# Editing an antibody against an HPr domain-containing protein

Target, an HPr domain-containing protein from Eubacteriales: MSKKELVVGTSLVERPIAMLVQTAGRYASELHLQMDNKNINLKSIMGVISIGNLVGHDVVISADGPDEEEALEAIVEFLS

Starting antibody Fv, with heavy (HC) and light (LC) chains each numbered sequentially: VH: DVQLQESGPSLVKPSQTLSLTCSVTGDSSSSDDWSWIRKFPGNRLEYMGYVDFDGEAYYNPSLKSRISITRDTSKNQYYLDLNSVTTEDTATYYCANDQFDYWGQGTLVTVSA VL: DIVLTQSPATLSVTPGNSVSLSCRASQSEYSIFHWYQQKSHESPRLLIKYASTRASGIPSRFSGSGSGTDFTLSINSVETEDFGMYFCQQIPPNGATFGGGTKLEIK

Structure prediction before any mutation:
């Protein structure tokens, strides 16, 4: 399992939330976003849509699986 | 591959609770959230809600006072309880994964006196 | 409340001809958009995800387009196995909604 903390950047303002779910779906690893007391599966359409505004929040991204390093980097880049 | 199967009674009386089980087999490791959807006579589909990995649920506001969706992680089973049913709850009930690419075959539940 | 309006309600077509099915959403913000096929006595089958991406195993004669509030499912050279119901789905932040469906039938 690999994890990274970040503050969600303004790139998300220009990108549809659907692209985050699609990006997560390209990887075999499990992918989660933790914000406050919520732990969101990044492959879940309903879960991701329900998050609301992420910009400026402190989050932890976790990846667990055969491609976890690649998956983590892709999600972190998407959210930067 | 993942396989979903709905089970429960096919006939429920008005005012009772409708209880269904979704049993998931195969490689379900890529899916964390599990949804319930129903199809009314006349081909109208309604999304009912889902339960997430942590056991927290989201419900369609039209059902929020009557619905409960829960999970048993050790059995890989997901449950729908719909309280105080009426004949308008007669429908085919489906479970589906969080990407909506796997669905159960559906179970028809008739609410009738 | 989000309303999805599918048109036409019924579409009669001779096999070999092409058709387009319309789905209009009352609101567009933060939406994900899918298309499904459902034949009699079967479960819904995901055809098009994210408005324009074919789901696994879906023939190339199916394509999706559109954005905002107007979405189209196109079927080039309809085959006999394509007859049945077609549903659109929109997934906004506060719930999911299905359209009323379009029945594709033989002319």

All structures and binding outcomes here are computational predictions, and none has been measured.

## Step 1: LC Tyr50Asp

Q: The starting design has no reliable pose, so its contacts are unknown. What happens when LC Tyr50, in CDR-L2, becomes a small, acidic aspartate?

A: The edit is predicted to be harmful and is dropped. The pose remains uncertain, so no contact explains the result.

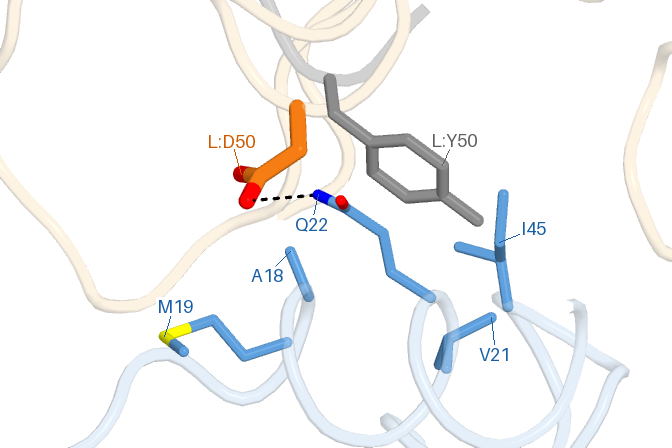
LC Tyr50Asp near target Ala18, Val21 and Gln22, with the old side chain gray, the new one orange and target residues blue. These views use one predicted model apiece and draw its polar contacts as dashes; only those that persist from model to model count as bonds in the text.

## Step 2: LC Ile91Leu

Q: LC Ile91, in CDR-L3, also has no known contacts. What does its isomer leucine do?

A: The swap is predicted to be harmless but brings no gain, so isoleucine stays. The binder still has no dependable placement.

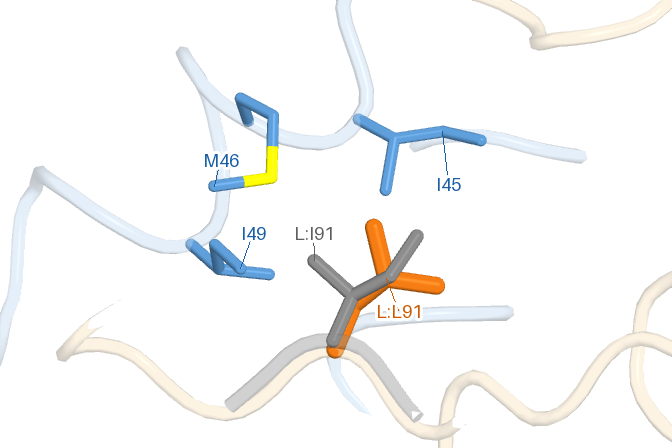
LC Ile91Leu near target Ile45, Met46 and Ile49.

## Step 3: HC Ser31Asp

Q: With the pose still unsettled, what follows from putting an acid at HC Ser31, in CDR-H1?

A: The design is predicted to bind more tightly and becomes the best design so far. A credible pose appears, with HC Asp31 packing against target Glu30 and His32. Its side chain hydrogen-bonds to His32, and its backbone to target Asn41. These bonds may anchor the loop well enough to outweigh repulsion from Glu30.

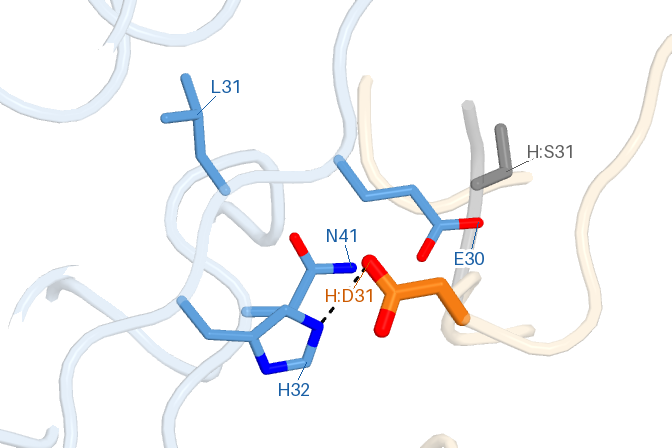
HC Ser31Asp in superposed models, near target Glu30, His32 and Asn41.

## Step 4: LC Ile32Tyr

Q: LC Ile32, in CDR-L1, rests against target Ala18 and Ile49, both in helices. How does tyrosine fare there?

A: The predicted effect is negative, and isoleucine is kept. The pose becomes unreliable, perhaps because a large, rigid ring fits this nonpolar patch poorly.

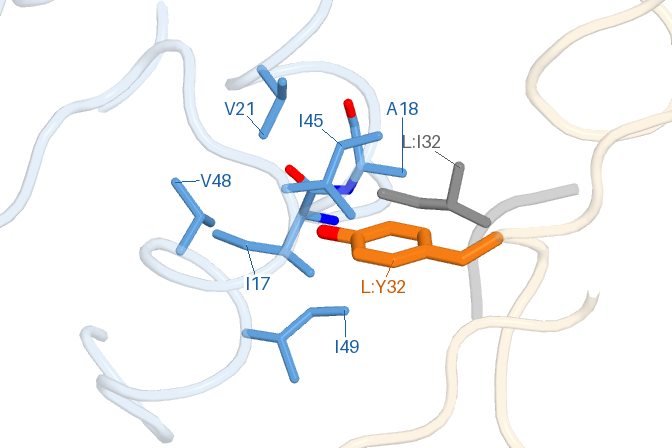
LC Ile32Tyr near target Ala18, Val21, Ile45 and Ile49.

## Step 5: HC Phe100Thr + LC Gly95Leu

Q: HC Phe100, in CDR-H3, packs against target Ile45 and Met46, while LC Gly95, in CDR-L3, grazes Met46. What if the first shrinks and the second grows?

A: The pair is expected to hurt and is discarded. No trustworthy pose remains. Losing the ring may uncover hydrophobic surface, or leucine may crowd the loop; the two effects cannot be separated.

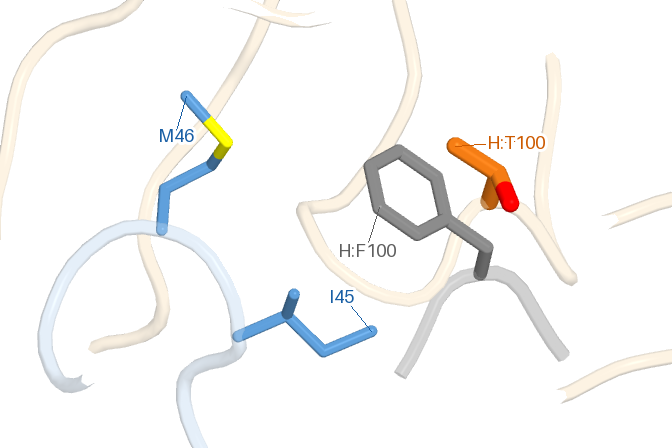
HC Phe100Thr near target Ile45 and Met46.

## Step 6: HC Tyr58Ile + HC Gln99Tyr + LC Tyr50Gln

Q: HC Tyr58, in CDR-H2, has no steady target contact. HC Gln99, in CDR-H3, hydrogen-bonds to the backbone of target Lys43, and LC Tyr50 lies against target Val21 and Gln22. What comes of replacing all three?

A: The combination is computed to be strongly unfavorable and is rejected. The model no longer settles on a pose. Loss of the hydrogen bond and of the aromatic packing could both contribute.

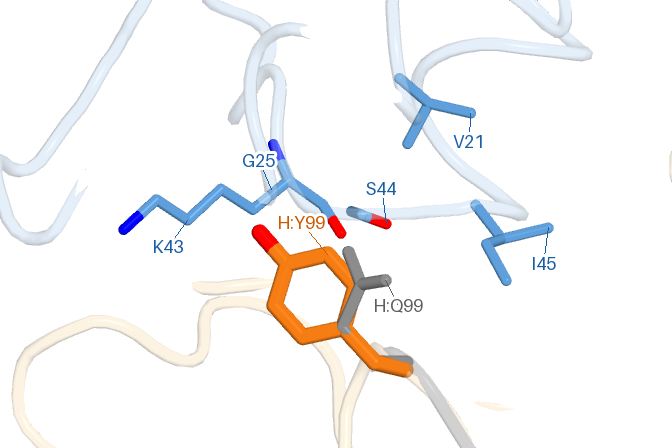
HC Gln99Tyr superposed on the earlier pose, near target Lys43, Ser44 and Ile45.

## Step 7: HC Asp31Asn

Q: HC Asp31 bonds to target His32 and Asn41 but sits near the like charge of Glu30. What does a neutral amide do?

A: Predicted binding is about unchanged, and aspartate stays. HC Asn31 keeps only the backbone bond to Asn41. Relief from repulsion may offset the lost packing and His32 bond.

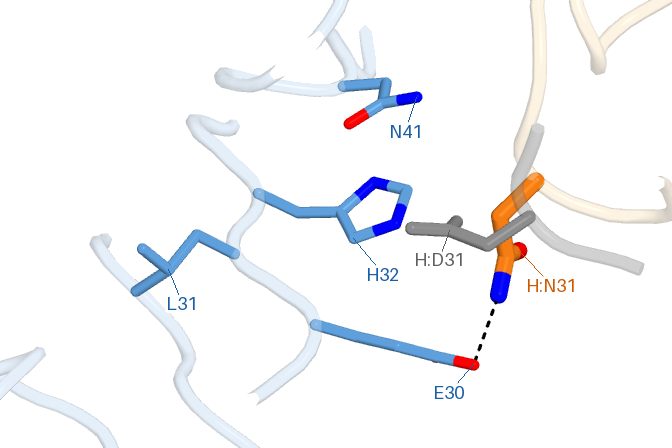
HC Asp31Asn near target Glu30, His32 and Asn41.

## Step 8: HC Asp33Glu + HC Gln99His

Q: HC Asp33, in CDR-H1, packs against and hydrogen-bonds to target Ser44. HC Gln99 bonds to the Lys43 backbone in the same target loop. What do a longer acid and an imidazole ring bring?

A: The pair is predicted to be helpful, and both edits are carried forward. Both hydrogen bonds survive, and HC His99 adds packing on target Ile45. Nearby, HC Asp98 gains packing on Ile45 as HC Phe100 and LC His34 lose it, and HC Asp31 adds a bond to Asn41. Histidine's ability to bond and pack at once may help, though neither edit is tested alone.

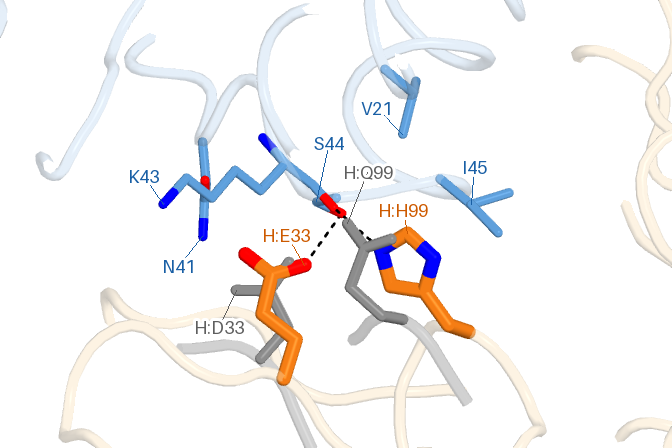
HC Gln99His + HC Asp33Glu near target Lys43, Ser44 and Ile45.

## Step 9: HC Tyr50Gln + HC Asp54Glu + LC Pro92Thr

Q: In CDR-H2, HC Tyr50 packs against target Met46 and HC Asp54 has no steady contact. LC Pro92, in CDR-L3, brushes target Ile49. How does this triple change fare?

A: The predicted effect is positive, making this the best design so far. HC Gln50 still packs on Met46, HC Glu54 just reaches target Asn39, and LC Thr92 lightly touches Met46 and Ile49. A few contacts disappear, including the added HC Asp31 bond to Asn41. These small shifts do not clearly explain the gain.

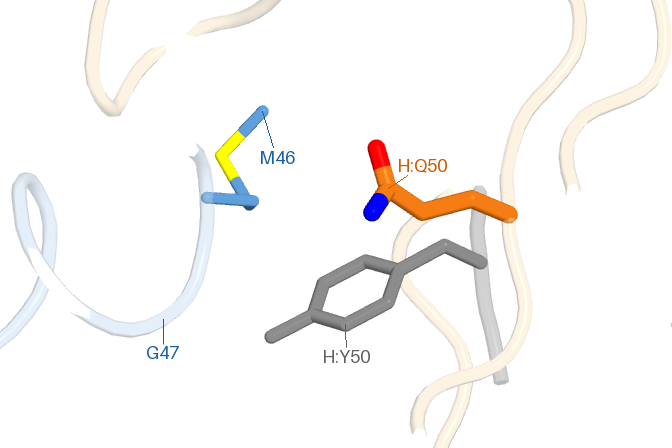
HC Tyr50Gln near target Met46 and Gly47.

## Step 10: HC Asp31Ser + LC Ile32Met

Q: HC Asp31 engages target Glu30, His32 and Asn41, while LC Ile32 now packs only on Ala18. What happens with serine and methionine?

A: This variant is predicted to bind much more weakly and is set aside. LC Met32 reaches target Ala18, Ile45 and Ile49, but HC Ser31 loses steady contact, although HC Asp32 picks up a bond to Asn41. Since step 3 favors aspartate over serine, that reversal is the likelier cause.

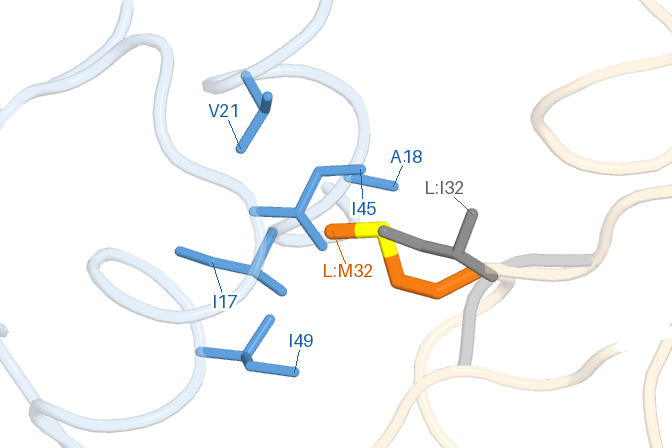
LC Ile32Met near target Ala18, Ile45 and Ile49.

## Step 11: HC Asp31Glu + HC Glu33Pro

Q: HC Asp31 bonds to target His32 and Asn41, and HC Glu33 to Ser44. What results from lengthening one and making the other proline?

A: The edits are expected to hurt badly, and neither is kept. HC Glu31 retains both bonds but stops packing on His32. HC Pro33 touches Ser44 without bonding to it, and HC Phe53 loses target Asn39. Proline has no polar side chain and may distort the loop, though the longer acid could share the blame.

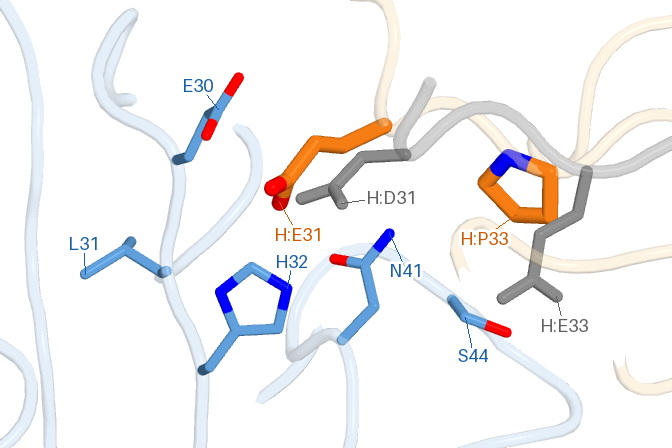
HC Asp31Glu + HC Glu33Pro near target Glu30, His32, Asn41 and Ser44.

## Step 12: HC Asp31Asn + HC Gln50Tyr + LC Ala96Ser

Q: HC Asp31 sits against target Glu30 and His32, HC Gln50 packs on Met46, and LC Ala96, in CDR-L3, has no steady contact. What is the effect of changing them together?

A: The set is computed to be unfavorable and is dropped. HC Tyr50 still packs on Met46, and LC Ser96 makes no steady contact. HC Asn31 disengages, while HC Asp32 bonds to target Asn41. That disengagement may matter, but asparagine alone is neutral in step 7, so the other edits or the changed surroundings probably contribute.

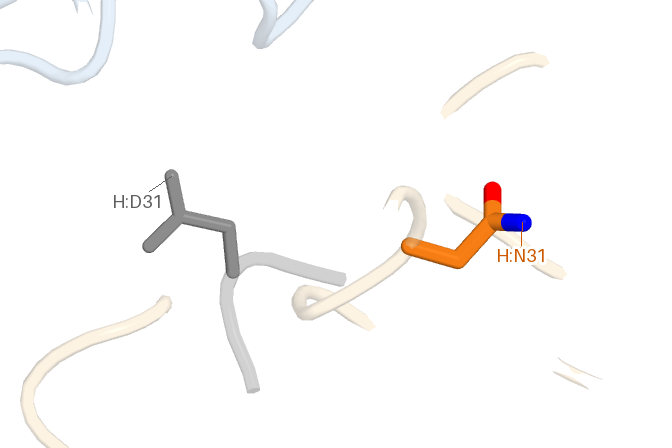
HC Asp31Asn in superposed models, with no target residue near enough to draw.

## Step 13: HC Glu33Asp + HC His99Gln + LC Pro93Ser

Q: HC Glu33 bonds to target Ser44, HC His99 engages Lys43 and Ile45, and LC Pro93, in CDR-L3, packs on Ile49. What if step 8 is undone and this proline becomes serine?

A: The predicted effect is strongly negative, so the best design so far stands. HC Asp33 keeps the Ser44 bond and LC Ser93 still meets Ile49, but HC Gln99 only skims Lys43. Losing histidine's two contacts is a plausible cause, as is a looser CDR-L3 without proline.

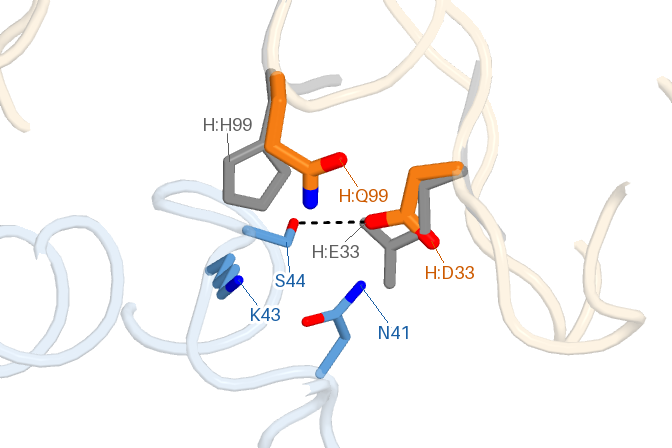
HC His99Gln + HC Glu33Asp in superposed models, near target Asn41, Lys43 and Ser44.

## Step 14: HC His99Tyr

Q: HC His99 bonds to the target Lys43 backbone and packs on Ile45. How does a different aromatic ring compare?

A: Tyrosine is predicted to be very harmful, and histidine stays. The Ile45 packing persists, but the hydrogen bond is gone. This single edit suggests that the site needs a well-placed hydrogen-bond donor, and that tyrosine's hydroxyl reaches too far.

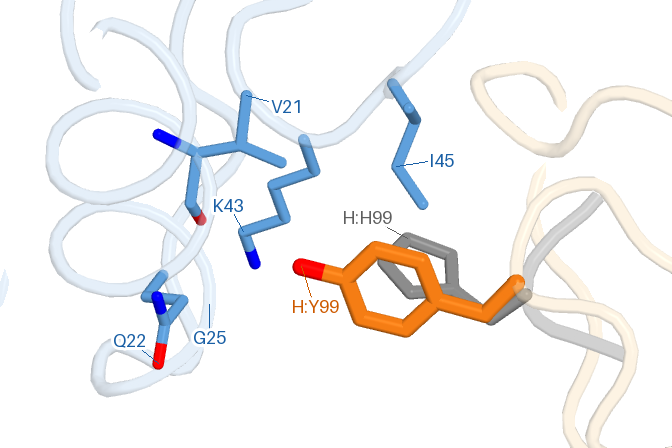
HC His99Tyr near target Val21, Lys43 and Ile45.

## Step 15: HC Phe53Leu

Q: HC Phe53, in CDR-H2, lies across the target's strand residues His32, Asn39 and Asn41. What does leucine do there?

A: The design is predicted to bind more weakly, so phenylalanine remains. HC Leu53 makes only glancing contact with Asn41, and HC Asp31 loses its His32 bond and its packing on Glu30 and His32. The flat ring probably both covers the strands and supports Asp31.

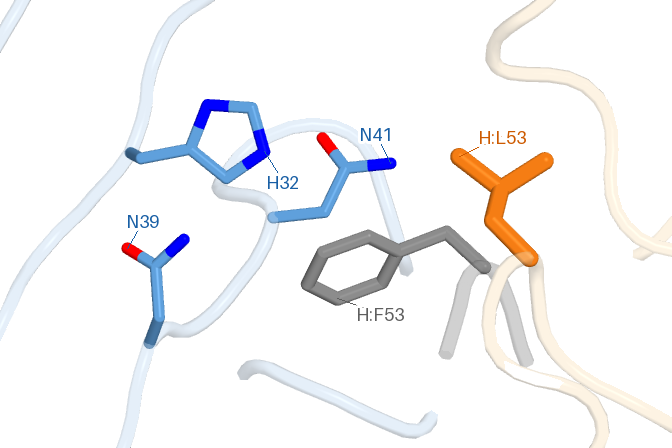
HC Phe53Leu near target His32, Asn39 and Asn41.

## Step 16: LC Gly95Thr

Q: LC Gly95 now has no steady target contact. What follows from giving it a small, branched side chain?

A: The edit is computed to be favorable and is kept. LC Thr95 only brushes target Met46, but HC Glu54 gains a hydrogen bond to Asn39, HC Phe53 adds packing on Ile40, and LC Ile32 regains Ile49. The benefit may be indirect, with a stiffer CDR-L3 seating the whole binder better.

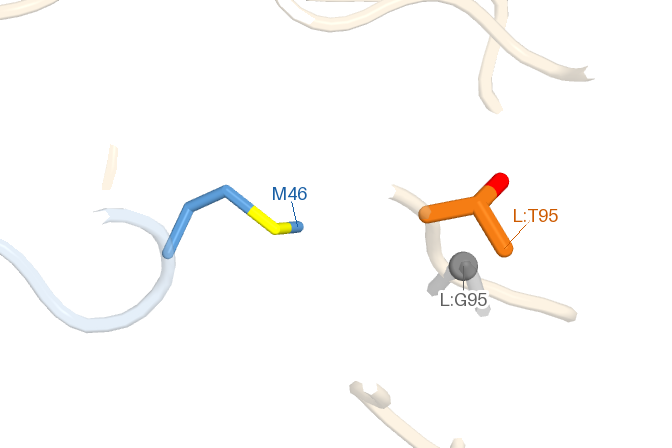
LC Gly95Thr near target Met46.

## The final design

The best design overall comes from step 16. It carries HC Ser31Asp + HC Asp33Glu + HC Tyr50Gln + HC Asp54Glu + HC Gln99His + LC Pro92Thr + LC Gly95Thr. It is predicted to bind much more tightly than the start, with a confidently modelled interface.

Final sequence: VH: DVQLQESGPSLVKPSQTLSLTCSVTGDSSSDDEWSWIRKFPGNRLEYMGQVDFEGEAYYNPSLKSRISITRDTSKNQYYLDLNSVTTEDTATYYCANDHFDYWGQGTLVTVSA VL: DIVLTQSPATLSVTPGNSVSLSCRASQSEYSIFHWYQQKSHESPRLLIKYASTRASGIPSRFSGSGSGTDFTLSINSVETEDFGMYFCQQITPNTATFGGGTKLEIK

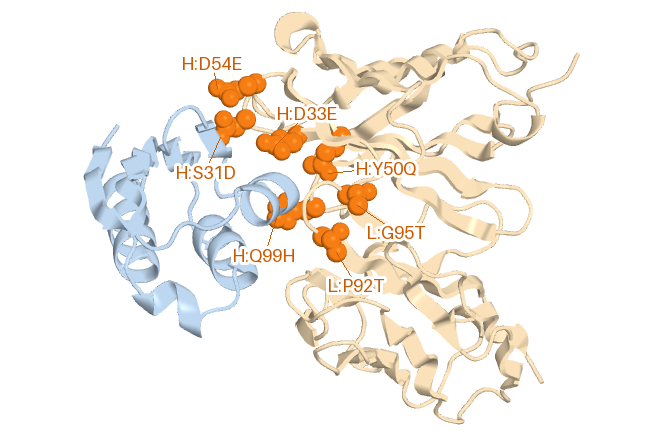
The final complex, with the target pale blue, the binder pale orange and side chains that differ from the start as orange spheres.

## What this target wants from a binder

On the target's strands, the predictions favor a short acid at HC 31 to bond with His32, a flat aromatic ring at HC 53 to cover His32, Asn39, Ile40 and Asn41, and a polar side chain such as HC Glu54 to reach Asn39. At the adjoining loop, they favor hydrogen-bond partners: HC Glu33 for target Ser44, and HC His99 for the Lys43 backbone, with its ring against Ile45.

The target's helices mainly call for packing. In the model, LC Ile32 covers Ala18 and Ile49, LC Tyr50 meets Ala18 and Gln22, LC Ile91 meets Ile45, and LC Pro93 meets Ile49. HC Gln50 and HC Tyr58 lie against Met46, and the LC Asn94 backbone bonds to Ser50. At LC 95, threonine is preferred to glycine.

The predictions argue against tyrosine at HC 99 or LC 32, leucine at HC 53, aspartate at LC 50 and serine at HC 31. Proline at HC 33 and threonine at HC 100 are also suspect, though each appears only alongside another edit. Overall, they favor preserving the hydrogen bonds to the strands and loop over adding hydrophobic contact at their expense.